# Substitutions in a minibinder against Shewanella IraP

The target was the anti-adapter protein IraP from Shewanella, or possibly one domain of it. Its binding site was mostly helical, mixing hydrophobic side chains with polar and acidic ones, and included a short stretch of loop near the C-terminus. All structures and binding effects described here were computed, and none were measured.

Target sequence: MHKFDELLQVKNMQKSQLLVNTINLELHLSLKESLNKGDMQEISDTVDLLITNMSQHLEDQMSEVDLSPKQEERIKNALNGVILPCEQIEQAN

Starting binder, 66 residues: MTFAERMERLYRRIFRGQPPAGPIESRQVAEDIEEVKIPLDDTLRFVVREDKKTGRLAGYLEEVPQ

Co-folded model of the target and the binder:
Amino acid sequence: MHKFDELLQVKNMQKSQLLVNTINLELHLSLKESLNKGDMQEISDTVDLLITNMSQHLEDQMSEVDLSPKQEERIKNALNGVILPCEQIEQAN
Amino acid sequence: MTFAERMERLYRRIFRGQPPAGPIESRQVAEDIEEVKIPLDDTLRFVVREDKKTGRLAGYLEEVPQ
Repeated sequence: MHKFDELLQVKNMQKSQLLVNTINLELHLSLKESLNKGDMQEISDTVDLLITNMSQHLEDQMSEVDLSPKQEERIKNALNGVILPCEQIEQAN
Repeated sequence: MTFAERMERLYRRIFRGQPPAGPIESRQVAEDIEEVKIPLDDTLRFVVREDKKTGRLAGYLEEVPQ
């Protein structure tokens, strides 16, 4: 086992999480503006993107992190309510 | 208005009026699913898919292959 490889993987995971969190912040700021305008289509679109971007990131990272059974169950329960159009394409093909 | 045009407007709203790093093009990836890959920079794209039956969107971050 190479400690350098483990450190590089941790650094890459932190960078990925930072970028995803940045996108989520930008989406939340846009959502706040859409709520102020009362534009229901923009609100719906922005919420869709927030949910799916966060849920995809969670799915990508679940296999990379040691989770207790309770933590894993919590995440899977949250994901059960998410509908991903891209998920259907990957499974159907 | 085309899906690509809608997504460019959405991008400019979310990312504070900055133009995308490159052109936004849409493609049909399934019967009712249309997709755009919005370049954020040389290494990152924001991918958005629309399910035309429901009008729902899905978005996620994708790294461009080096």

Each variant was built from, and compared with, the best design so far, called the reference. A substitution was carried forward only when its variant became the new reference.

## Variant 1: Leu57Ala

Leu57Ala, in the binder's fourth strand, sharply decreased predicted affinity. The leucine had rested against target Asp45 and Leu49, with a backbone hydrogen bond to target Asp48. With alanine, no reliable complex emerged, suggesting that a methyl group was too small to anchor this strand.

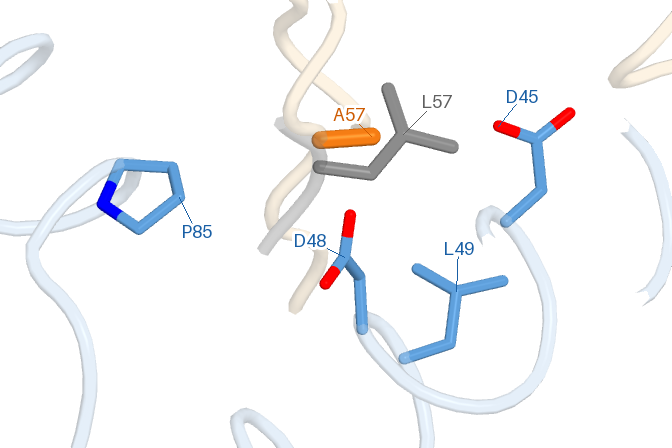
Leu57Ala, with the old side chain in gray, the new one in orange, and target Asp45, Asp48, Leu49 and Pro85 in blue. Here and below, any dashes link polar atoms that lie close in one sampled model; a bond that most other predictions lack is treated as absent in the text.

## Variant 2: Ala58Phe

One position along, Ala58Phe underperformed in silico. The alanine had sat against target Thr52 and Pro85, whereas the phenylalanine variant could not be placed with confidence. A rigid aromatic ring may have been too bulky for that space.

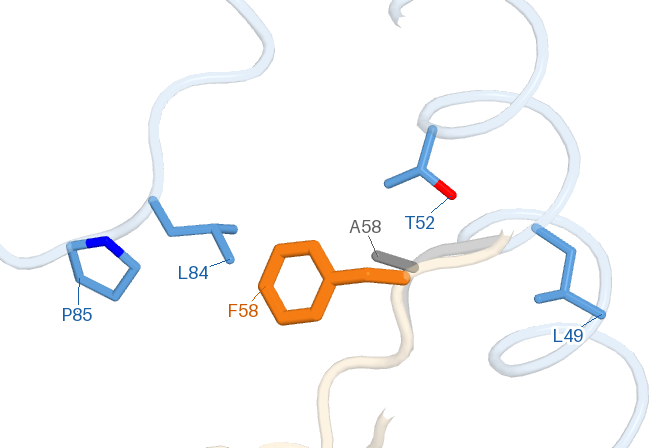
Ala58Phe with target Leu49, Thr52, Leu84 and Pro85.

## Variant 3: Arg13Ser

Arg13Ser, in the binder's first helix, was expected to give a weaker binder. Arginine had formed hydrogen bonds to target Ser30, Ser34 and Thr46 and a salt bridge with target Glu42. Serine left the binding mode uncertain, probably because it had neither the reach nor the charge for this polar patch.

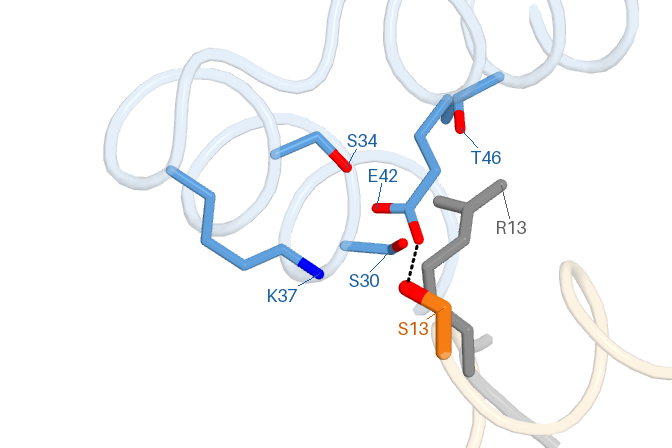
Arg13Ser with target Ser30, Ser34, Glu42 and Thr46.

## Variant 4: Ala58Gln

Ala58Gln increased predicted affinity, and this variant became the reference. Glutamine kept the contacts with target Thr52 and Pro85, extended to target Leu84 and Cys86, and hydrogen-bonded to the backbone of that cysteine. Its flexible chain apparently fitted along the target loop while delivering an amide to a backbone partner.

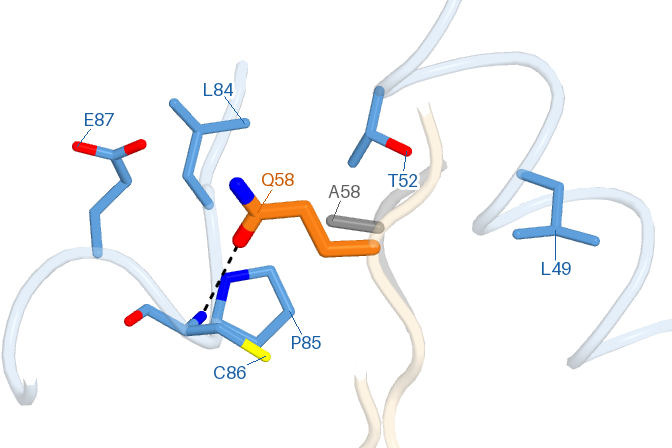
Ala58Gln with target Thr52, Leu84, Pro85 and Cys86.

## Variant 5: Tyr60Phe

Predicted affinity was essentially unchanged by Tyr60Phe, also in the fourth strand, and the reference kept its tyrosine. Both rings lay against target Gln56, so the hydroxyl seemed to contribute little.

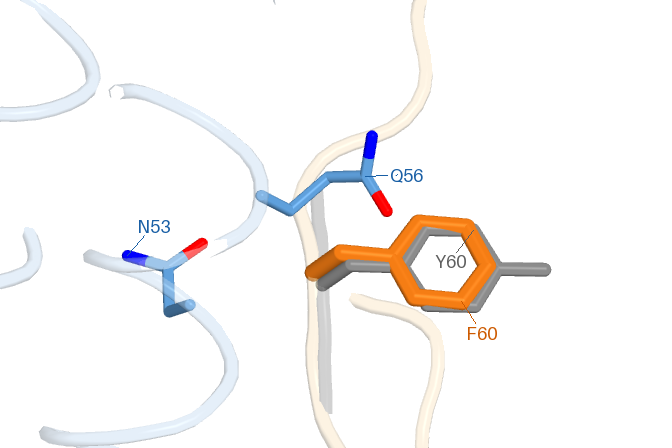
Tyr60Phe with target Asn53 and Gln56.

## Variant 6: Gln58Ile

The Gln58Ile variant underperformed by a wide margin in silico. Glutamine's packing and its hydrogen bond to target Cys86 gave way to a complex with no dependable arrangement. Isoleucine's side chain could not form that bond, and its branch next to the backbone may also have crowded the interface.

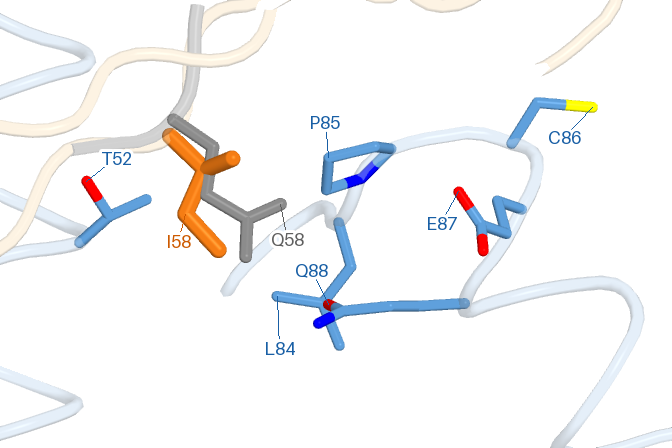
Gln58Ile with target Thr52, Leu84, Pro85 and Cys86.

## Variant 7: Leu57Ala

Leu57Ala, now made alongside binder Gln58, greatly decreased predicted affinity. Without the leucine lying on target Asp45 and Leu49, the binder again had no convincing placement. The neighboring glutamine evidently could not make up for the loss.

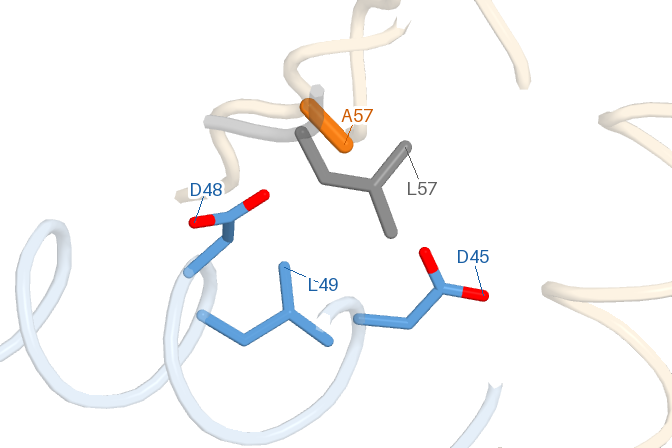
Leu57Ala with target Asp45, Asp48 and Leu49.

## Variant 8: Arg49His

With Arg49His in the third strand, the design was expected to be a much weaker binder. Histidine kept arginine's contact with target Cys86 and added target Ile89. Elsewhere, however, binder Leu10 left target Leu49, while binder Arg13 lost its hydrogen bonds to target Ser30 and Ser34 and approached the like-charged target Lys37. These more distant changes may have outweighed the added contact.

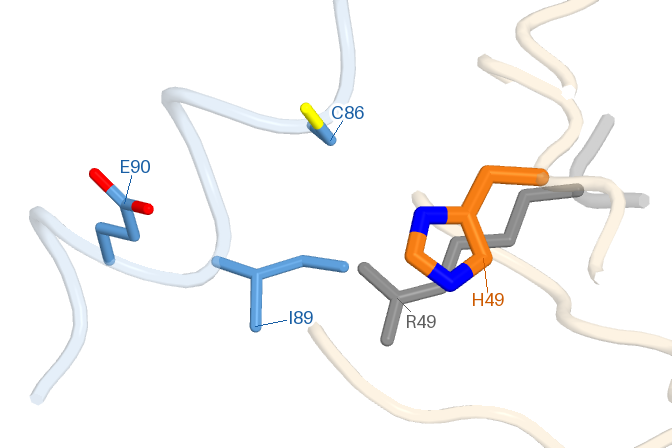
Arg49His with target Cys86, Ile89 and Glu90.

## Variant 9: Ile14Met

Ile14Met, in the first helix, outperformed the reference in silico and was carried forward with Gln58. Isoleucine had touched target Glu26 and Leu27, and methionine reached target Ile23 as well. The longer, unbranched side chain plausibly followed this helical surface better, even though binder Phe15 lost contact with target Ile23 and binder Leu10 with target Leu49.

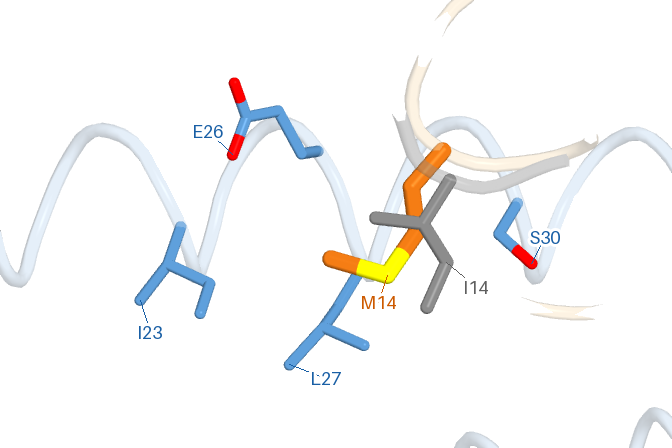
Ile14Met with target Ile23, Glu26, Leu27 and Ser30.

## Variant 10: Gly59Thr

Predicted affinity decreased steeply with Gly59Thr in the fourth strand. The glycine backbone had hydrogen-bonded to target Thr52 and to the backbone of target Asn53. Threonine yielded no trustworthy complex, suggesting that the strand ran too close to the target helix to admit its side chain.

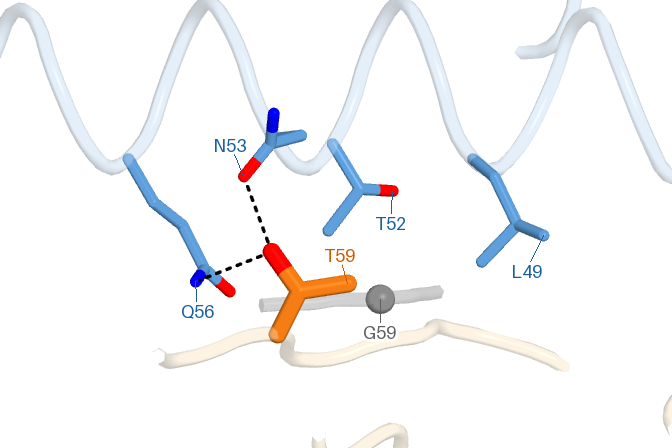
Gly59Thr with target Leu49, Thr52, Asn53 and Gln56.

## Variant 11: Gly59Ala

Gly59Ala underperformed severely in silico. Adding just a methyl group where glycine had met target Thr52 and Asn53 left the binder's position unresolved. This position probably required either glycine's lack of a side chain or its unusual backbone freedom.

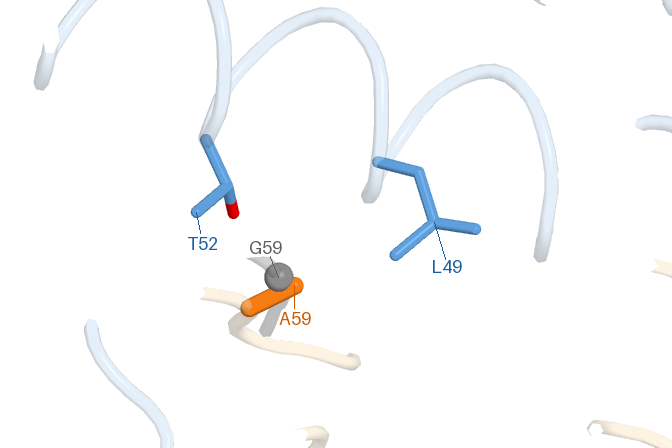
Gly59Ala with target Leu49 and Thr52.

## Variant 12: Leu44Trp

Leu44Trp, in the third strand, decreased predicted affinity. Tryptophan retained leucine's contact with target Leu19 and added target Ser16, but packing was lost between binder Phe46 and target Ile23, and between binder Arg13 and target Ser30. The large indole may have nudged the binder away from better contacts.

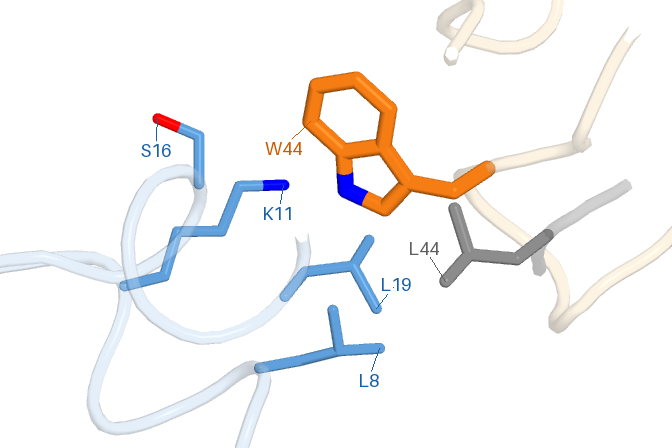
Leu44Trp with target Leu8, Lys11, Ser16 and Leu19.

## Variant 13: Gln58Ser

The Gln58Ser variant was expected to be a weaker binder. Like the original alanine, serine touched only target Thr52 and Pro85, giving up target Leu84 and Cys86 and the hydrogen bond. Polarity alone thus seemed insufficient: the substitutions here together pointed to a need for length, flexibility and a polar tip.

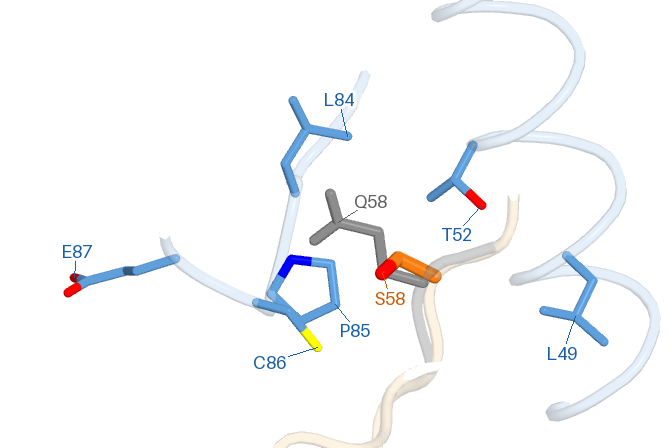
Gln58Ser with target Thr52, Leu84, Pro85 and Cys86.

## Variant 14: Arg45Val

Arg45Val, in the third strand, increased predicted affinity and joined Met14 and Gln58 in the reference. Neither arginine nor valine made lasting contact with the target, although binder Leu40, in a loop, now met target Ile23. Valine suits strands and may have steadied the fold, but direct contacts did not explain the gain.

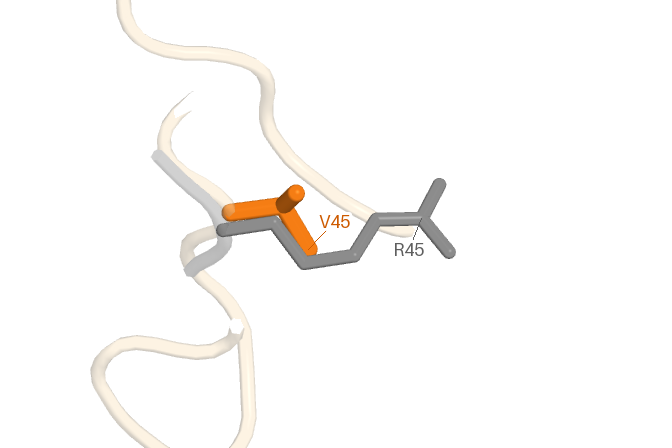
Arg45Val, with no target residue near enough to be drawn.

## Variant 15: Arg49His

Made in this newer reference, Arg49His caused a large decrease in predicted affinity. Here arginine had touched target Cys86 and formed a salt bridge with target Glu90, while the shorter, mostly neutral histidine held no consistent contact. Binder Phe46 also parted from target Leu27 and Asn53, and binder Arg13 from target Glu33.

Binder Arg6 gained contact with target Gln41, and binder Arg9 paired with target Asp39 while nearing the like-charged target Lys37. In both backgrounds, histidine seemed to disturb the wider interface.

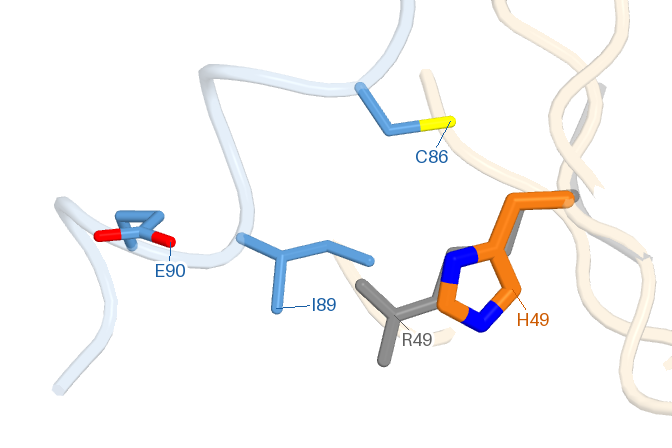
Arg49His with target Cys86, Ile89 and Glu90.

## Variant 16: Tyr60Phe

Tyr60Phe performed about the same as the updated reference in silico and was not retained. Either ring again rested on target Gln56, consistent with a dispensable hydroxyl.

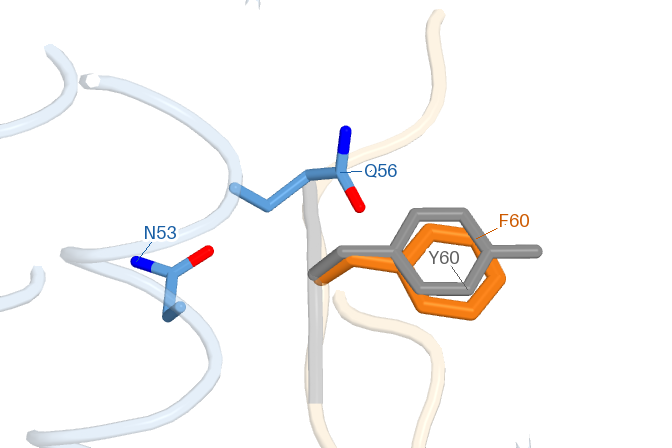
Tyr60Phe with target Asn53 and Gln56.

## The final design: Ile14Met/Arg45Val/Ala58Gln

The best design carried Ile14Met/Arg45Val/Ala58Gln. It far outperformed the starting binder in silico, and its interface was predicted with confidence.

Final sequence: MTFAERMERLYRRMFRGQPPAGPIESRQVAEDIEEVKIPLDDTLVFVVREDKKTGRLQGYLEEVPQ

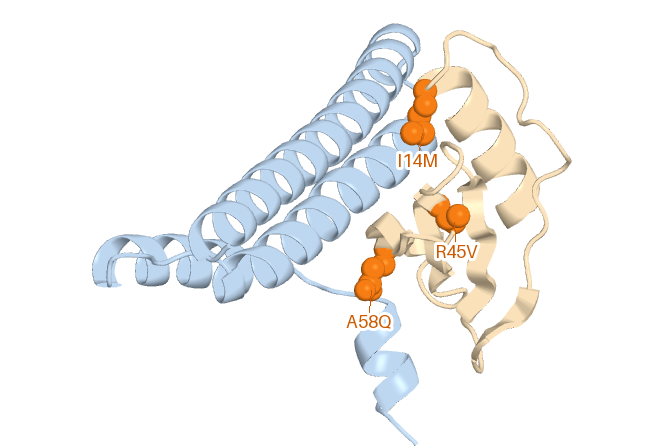
The whole final complex, with the target in pale blue, the binder in pale orange, and the Ile14Met/Arg45Val/Ala58Gln side chains as orange spheres.

## What IraP wanted from a binder

The predictions favored a fourth strand lying close against the target helix around Leu49, Thr52 and Asn53. On the binder, that meant leucine's hydrophobic bulk at position 57, a glutamine at 58 able to reach the backbone of target Cys86, and glycine at 59. Position 60 accepted either tyrosine or phenylalanine.

They also favored long, positively charged side chains facing acidic partners, with binder Arg13 at target Glu42 and the nearby serines, and binder Arg49 at target Cys86 and Glu90. Binder Met14, Leu40, Leu44, Phe46 and Leu61 covered the hydrophobic surface of target Leu19, Val20, Ile23 and Leu27, although only positions 14 and 44 were varied. Methionine was preferred to isoleucine at 14 and, away from direct contact, valine to arginine at 45.

The binder changes to avoid, according to the predictions, were shortening Arg13, Leu57 or Gln58, putting phenylalanine or isoleucine at 58, adding a side chain at 59, and introducing histidine at 49 or tryptophan at 44. An extra local contact was no guarantee of higher predicted affinity, so each substitution had to be judged across the whole interface.